The surface this antibody Fv covers, on a rhodanese domain-containing protein from Chloroflexota, combines hydrophobic patches on two helices with neighbouring loops and an aspartate-rich stretch near the N-terminus. Every structure and outcome here is a computed prediction, untested by experiment.

Target: MANNYDDDVLPYETIGTDDAKRMVEGGTRIIDVRTTDEWNYGHIAEASLVPIQGIYTFGKALQEQNLPLDEDVIFVCGSGQRSATASEIASLLGFKKVYNLARGMNGWVNRGYPIER

Starting design: VH: EVQLLESGGGLVQPGGSLRLSCAASGFKFSKSLMSWVRQAPGKGLEWVSSISPGLGMKYYADSVKGRFTISRDNSKNTLYLQMNSLRAEDTAVYYCARTKRLPGHSPIYLGVWGQGTTVTVSS VL: QAVLTQPASLSASPGASASLTCTLRSGINVRYYAIYWYQQKPGSPPQYLLRYLSDSDKQQGSGVPSRFSGSKDASANAGILLISGLQSEDEADYYCMIIYVGSMVFGGGTKLTVL

Computed backbone of the complex, before any changes:
């Protein structure tokens, strides 16, 4: 008889730039949590902008997007730090599979992947 | 055998302070989201506060913001609630609760509850 | 207007079914929220029963009998807890809960009486 371990897992998975590119090409939703100014300077074409300015205000803004909780979602920021916070908030809101893009837009640009203005 | 045991309740005057504790066992405390939920006599359930694992982000109901502080000590497997500027409407049984997250599943919010500790705020 | 509204009481006979509703405020669409259900018997702490987002995304609490099930009524903007084959031990208070704008929000509770 199998026993379940009563251990929690991390609320999100951290992924690399090449994996994120592949997932986005496959239709995985990606949310940019940077400022509007950073977005206007250059962003991933497939992304939606939902800036993170505070824990409670971001949670509210994300829920107002009315996204399906059972679909995968990638969060991106400049370096991966703000988007780690966003990823934890999304997991707490009930998103089943949440990804944080390591190195953020810095990694994306360094790989020469397309950006939009 | 997940166990949560609250303590620190009691009688306190309005404007006073009290610190609640919740001793946890039977699970990896440092990896769980922990919460306080209260129930006033004859009333329903009201979420009070939560603290996330990892980043330790703290969430509060509007009714307690600025007066209550949630904290955790992972080395002692203990959750705390510091309650300041207490009011009569804070009178309630205070429950400690654990949220569990399994691989590939949505969180099991408030999946395990303690027995509660009673706080009475009265002149 | 309360975020979640539950009827204060409901009565049903042993062996029958009870359908407990949890109605979301206008402007909050039940489609996008997982509904959590808790049971509380007198003198005891609440206990987790189940969560329901959709038929493909639901979870039964450990040891919770299969006669407890969740669903949604989109036209009423409500989550539903169905208890079939009612037993006297099902007499309890029942609370629904959602995660809303970064908070855990409970309904007011329904007292189920099994006559």
């Amino acid at each position: 008889m199998a026993n379940n371990y009563d251990d929690d897992v991390l609320p999100y998975e951290t992924i690399g730039t090449d994996d994120a590119k592949r997932m986005v090409e496959g239709g995985t939703r990606i949310i940019d949590v940077r400022t509007t100014d950073e977005w206007n300077y250059g962003h991933i074409a497939e992304a939606s902008l939902v800036p993170i300015q505070g824990i409670y205000t971001f949670g509210k803004a994300l829920q107002e997007q009315n996204l399906p909780l059972d679909e995968d979602v990638i969060f991106v920021c400049g370096s991966g730090q703000r988007s780690a916070t966003a990823s934890e908030i999304a997991s707490l809101l009930g998103f089943k599979k949440v990804y944080n893009l390591a190195r953020g837009m810095n990694g994306w640009v360094n790989r020469g992947y397309p950006i939009e203005r | 055998e997940v166990q949560l045991l609250e303590s620190g309740g009691g009688l306190v005057q309005p404007g006073g302070s009290l610190r609640l504790s919740c001793a946890a066992s039977g699970f990896k405390f440092s990896k769980s989201l922990m919460s306080w939920v209260r129930q006033a006599p004859g009333k329903g359930l009201e979420w009070v506060s939560s603290i996330s694992p990892g980043l330790g982000m703290k969430y509060y109901a509007d009714s307690v913001k600025g007066r209550f502080t949630i904290s955790r000590d992972n080395s002692k497997n203990t959750l705390y609630l510091q309650m300041n500027s207490l009011r009569a409407e804070d009178t309630a049984v205070y429950y400690c609760a654990r949220t569990k997250r399994l691989p590939g599943h949505s969180p099991i919010y408030l999946g395990v509850w303690g027995q509660g500790t009673t706080v009475t705020v009265s002149s | 207007q309360a975020v979640l509204t539950q009827p204060a009481s409901l009565s049903a006979s042993p062996g029958a079914s009870a359908s407990l509703t949890c109605t979301l405020r206008s402007g909050i669409n039940v489609r996008y929220y997982a509904i959590y259900w808790y049971q509380q018997k007198p003198g005891s702490p609440p206990q987790y029963l189940l969560r329901y987002l959709s038929d493909s995304d639901k979870q039964q609490g450990s040891g919770v009998p299969s006669r407890f099930s969740g669903s949604k009524d989109a036209s009423a903007n409500a989550g539903i807890l169905l208890i079939s084959g009612l037993q006297s031990e099902d007499e309890a208070d029942y609370y629904c809960m959602i995660i809303y704008v970064g908070s855990m929000v409970f309904g007011g509770g329904t007292k189920l009486t099994v006559l």

Binder residues are marked HC (heavy chain) or LC (light chain), and unmarked residues are the target's. Numbering is sequential along each chain. Each candidate is compared with the parent, the best design so far.

The first candidate, HC R101D, is predicted to diminish binding greatly. The CDR-H3 arginine hydrogen-bonds to S91 and the backbone of F95. Aspartate is shorter and cannot donate such bonds, which may explain why the variant finds no reliable pose.

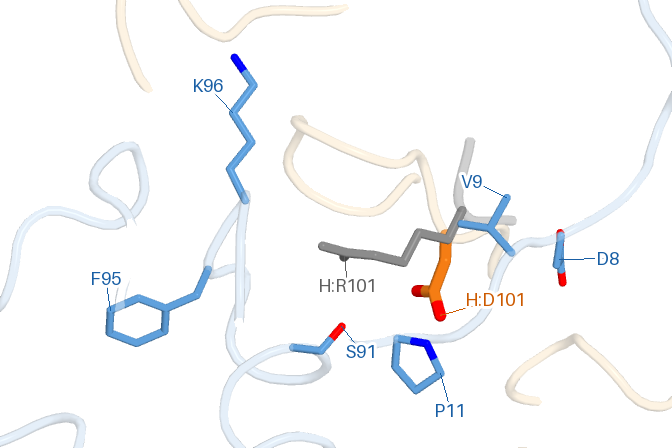
HC R101D, laid onto the parent's pose near S91 and F95, with the old side chain gray, the new one orange and target residues blue. Each close-up shows one of several predicted models, with close polar atoms joined by dashes; a bond that most other predictions lack is treated as absent in the text.

Combining HC R98Q, HC G104R and LC Y100F brings a large predicted loss. HC R98 forms salt bridges with D6 and D8, whereas HC G104 only grazes K96, and LC Y100 Q63. Removing the charge that faces the aspartates is a plausible cause, but the new pose is uncertain and no swap is isolated.

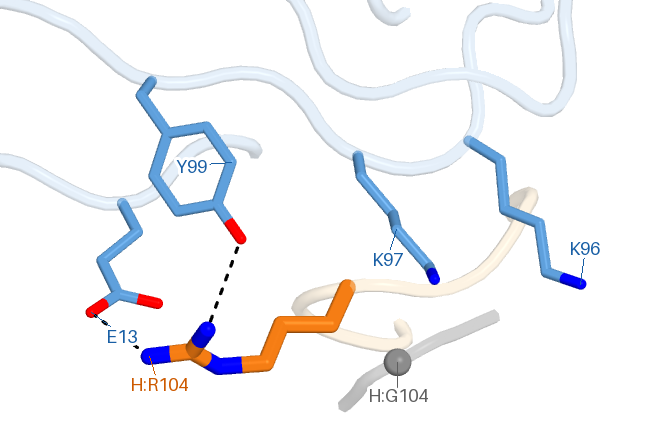
HC G104R beside E13, K96, K97 and Y99.

With HC L55R, predicted binding is reduced. The CDR-H2 leucine rests against E88. Arginine could in principle pair with that glutamate, yet no convincing pose emerges, suggesting that a nearby opposite charge is not enough.

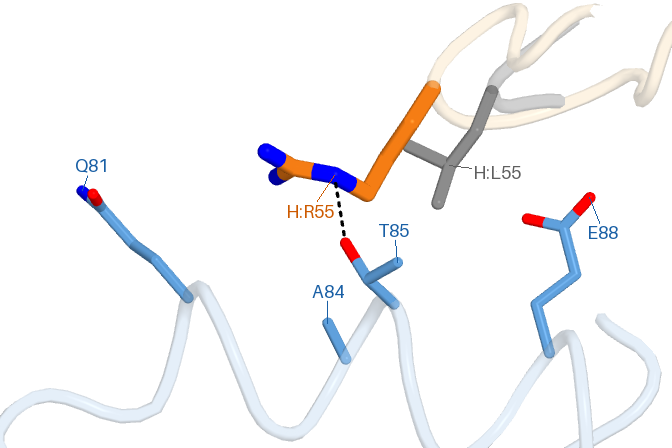
HC L55R with Q81, A84, T85 and E88.

HC F27M, HC P103L and LC I99M are together predicted to be harmful. In the parent, the phenylalanine skims D6, the proline lies against V9, and the isoleucine's backbone hydrogen-bonds to Q63. All three positions stay hydrophobic, so shape or loop stiffness may matter, though the variant cannot be placed reliably.

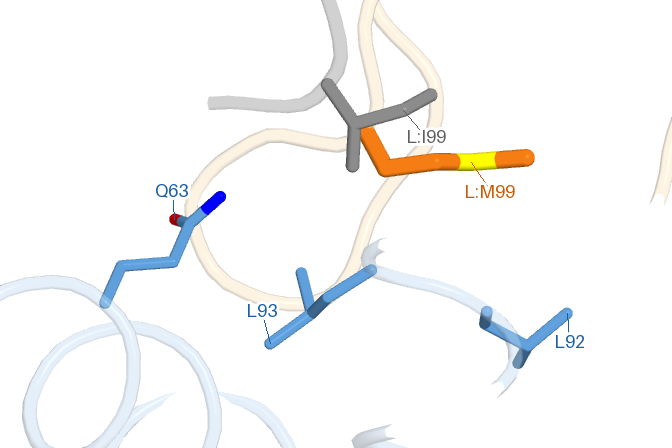
LC I99M near Q63, L92 and L93.

A candidate carrying HC Y59M, HC G104Y and LC Y32L shows a predicted loss. It removes two aromatic rings, HC Y59 from I55 and L92 and LC Y32 from N66, and adds one near K96. Lost packing or new crowding could account for its unsettled pose.

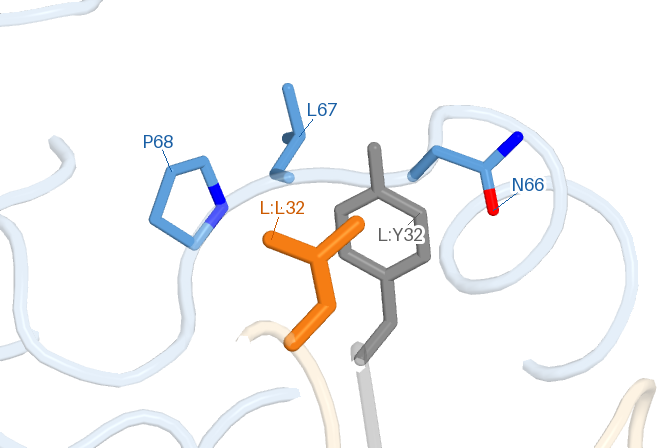
LC Y32L beside N66, L67 and P68.

The swaps HC K58F, HC Y59A and HC L102W are predicted to diminish binding. HC K58 bonds to Y56 through its backbone, and HC L102 hardly meets V9. Alanine is probably too small to cover I55 and L92 as tyrosine does, but without a trustworthy pose the blame cannot be assigned.

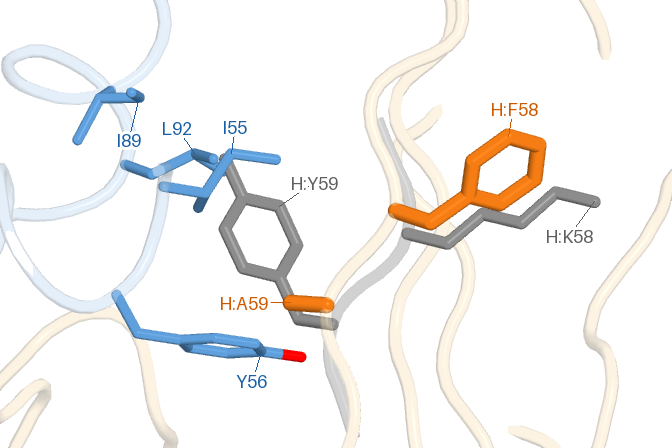
HC Y59A and HC K58F with I55, Y56, I89 and L92.

LC L53T is predicted to boost binding greatly, and this candidate becomes the parent. Both side chains lie against L69 from CDR-L2, but the pose shifts. HC K28 moves its salt bridge from D7 to D8 and HC R98 gains one with D7, while HC L55 leaves E88 and HC R101 loses its bond to S91. The smaller, more polar threonine may let the Fv seat better, though the local contact alone does not explain the gain.

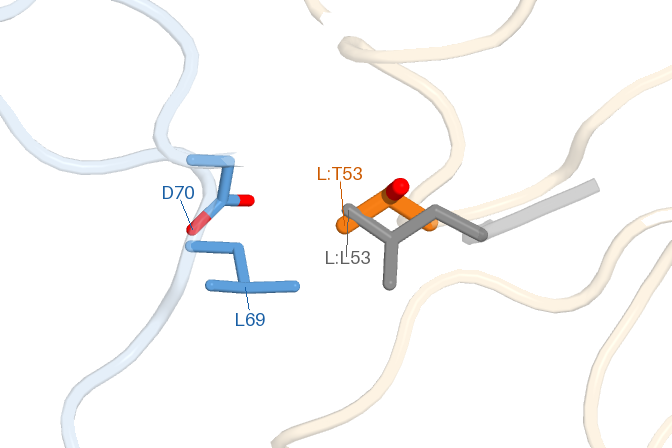
LC L53T next to L69 and D70.

On this parent, HC K28Y, HC S32H and LC Y100Q give a large predicted loss. In CDR-H1, tyrosine still touches D7 but gives up the lysine's salt bridge with D8 and backbone bond to D7. Histidine adds a hydrogen bond to D7, and the glutamine stays peripheral. The new bond seems a poor substitute for positive charge beside this acidic loop.

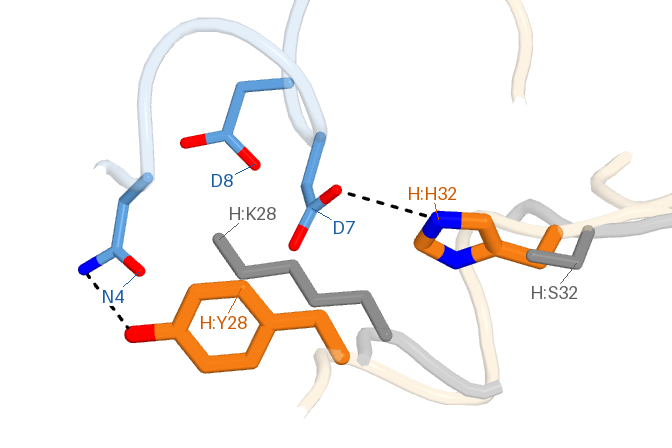
HC K28Y and HC S32H near N4, D7 and D8.

Predicted binding is sharply reduced by HC P103R, HC S106G and LC A34P. Arginine keeps the V9 contact and bonds to the L10 backbone, and the new proline meets L69. Glycine, however, forfeits the serine's packing and hydrogen bond at G94, and LC S54 and LC D57 lose contacts with D70. These losses, or altered loop flexibility, may outweigh the additions.

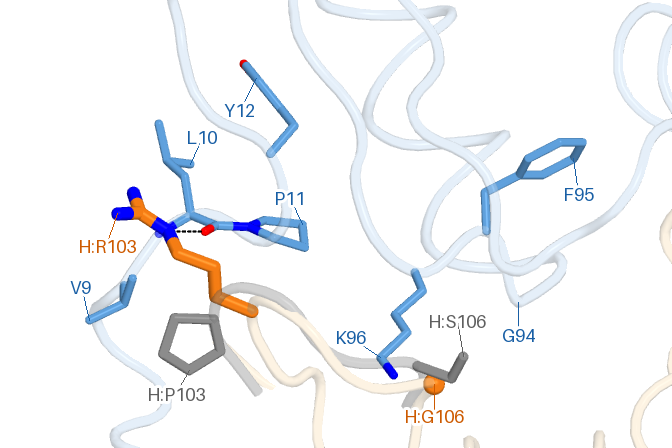
HC P103R and HC S106G with V9, L10, G94 and K96.

HC I108Y alone is predicted to be harmful. The isoleucine has no stable target contact, whereas tyrosine reaches P11. Meanwhile HC R101 loses a salt bridge with E88 and LC Y32 leaves P68, so accommodating the ring may cost more than it returns in this parent.

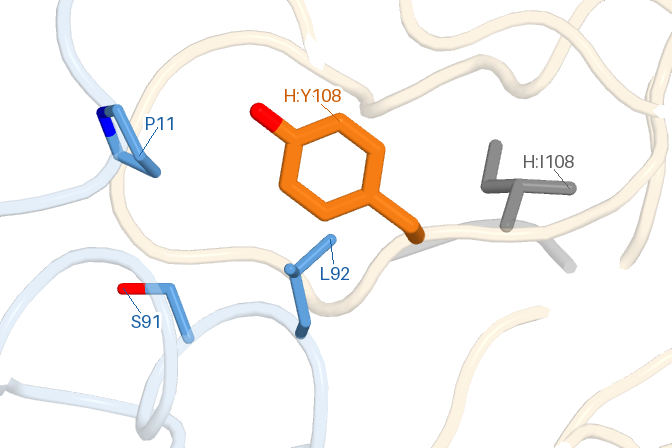
HC I108Y near P11, S91 and L92.

The single swap LC Y32H produces a large predicted loss. The CDR-L1 tyrosine spreads across N66, L67 and P68, and histidine yields no dependable pose. Together with the earlier candidate carrying leucine here, this suggests that the target loop prefers a broad aromatic face.

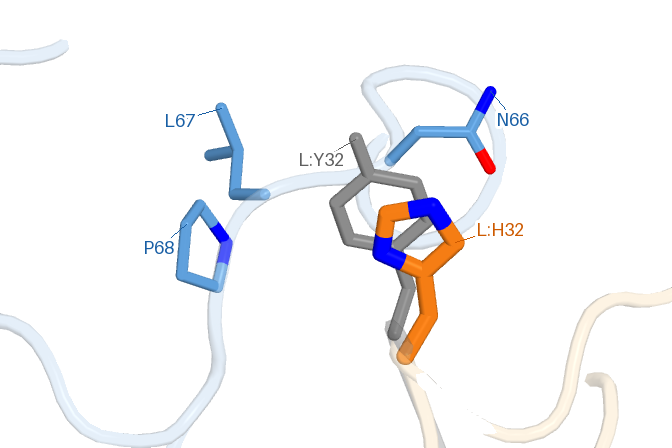
LC Y32H with N66, L67 and P68.

HC F27Y, HC P103L and LC A34D are predicted to be very harmful. The proline on V9 is replaced again, and the other swaps alter glancing contacts with D7 and L69. Aspartate may be unwelcome beside hydrophobic L69 and acidic D70, but the pose is too uncertain to tell.

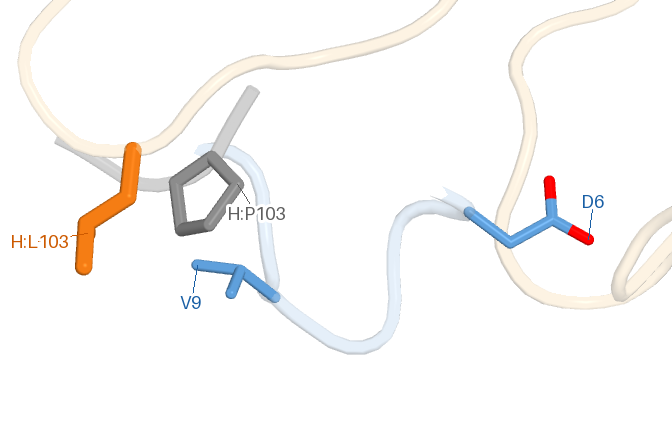
HC P103L beside D6 and V9.

With LC S54K, LC S56N and LC Y100N, predicted binding is greatly reduced. In the parent, LC S54 hydrogen-bonds to D70, the LC S56 backbone bonds to K96, and LC Y100 brushes Q63. Lysine may be too long to replace the serine's close bond, although the variant's poorly defined pose leaves the cause open.

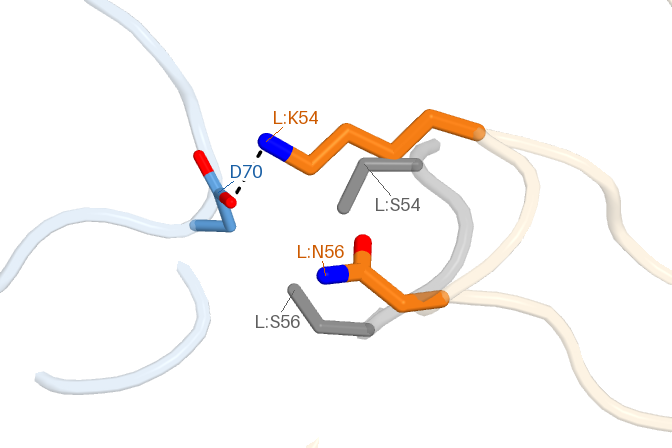
LC S54K and LC S56N near D70.

HC M57L, HC P107A and LC G102V bring a predicted gain and are all carried forward. As the pose shifts, leucine keeps the methionine's contact with I55 but trades Y56 and I89 for E88. Alanine sits on G94, whereas proline met S91. In CDR-L3, valine covers I55 and Y56, where glycine offered no side chain. Better coverage of this hydrophobic patch may offset the departure of HC L33 from L92, but no swap can be credited alone.

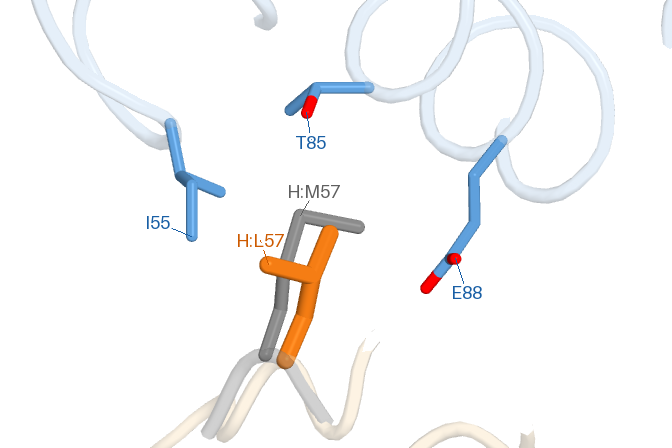
HC M57L with I55, T85 and E88, the old binder laid onto the new pose.

Pairing HC T99G with HC I108Y is predicted to be helpful, and both are kept. Neither residue at HC 99 holds a target contact. Tyrosine exchanges the isoleucine's contact in this parent, L92, for P11, and the HC L55 backbone gains a bond to E88. Since the same tyrosine is unfavorable earlier, its value probably depends on context: glycine may give CDR-H3 room to adjust, or the changed parent may suit the ring.

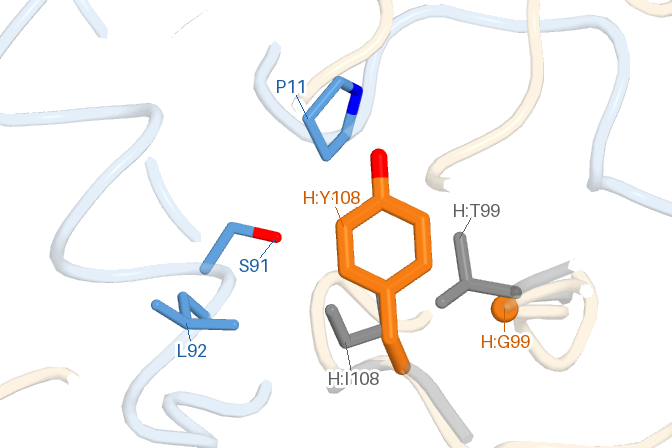
HC I108Y and HC T99G near P11, S91 and L92.

This candidate is the best overall, with predicted binding greatly improved over the start and a confidently modelled interface. It carries HC M57L, HC T99G, HC P107A, HC I108Y, LC L53T and LC G102V.

Final design: VH: EVQLLESGGGLVQPGGSLRLSCAASGFKFSKSLMSWVRQAPGKGLEWVSSISPGLGLKYYADSVKGRFTISRDNSKNTLYLQMNSLRAEDTAVYYCARGKRLPGHSAYYLGVWGQGTTVTVSS VL: QAVLTQPASLSASPGASASLTCTLRSGINVRYYAIYWYQQKPGSPPQYLLRYTSDSDKQQGSGVPSRFSGSKDASANAGILLISGLQSEDEADYYCMIIYVVSMVFGGGTKLTVL

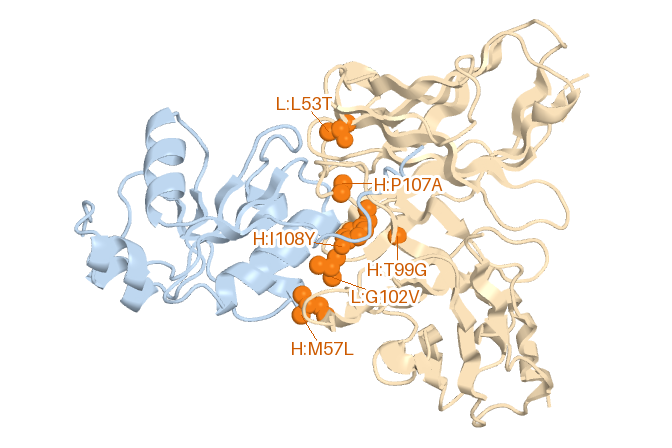
The final complex, with the target pale blue, the binder pale orange and side chains that differ from the start as orange spheres.

For this target, the predictions favor positive side chains at HC 28, HC 98 and HC 101, facing D6 to D8. They favor hydrophobic cover for I55, Y56 and L92, supplied by HC L57, HC Y59, LC I99 and LC V102, and a tyrosine at LC 32 against N66 and L67. Small hydroxyl-bearing residues suit LC 53 and LC 54, beside L69 and D70, and HC 106, which bonds to the target's backbone.

The clearest things to avoid are aspartate at HC 101, histidine at LC 32 and arginine at HC 55. Replacing HC Y59 or HC P103 also looks unfavorable, though only combined swaps test them, and tyrosine at HC 108 is favored only alongside HC G99 and the other retained swaps.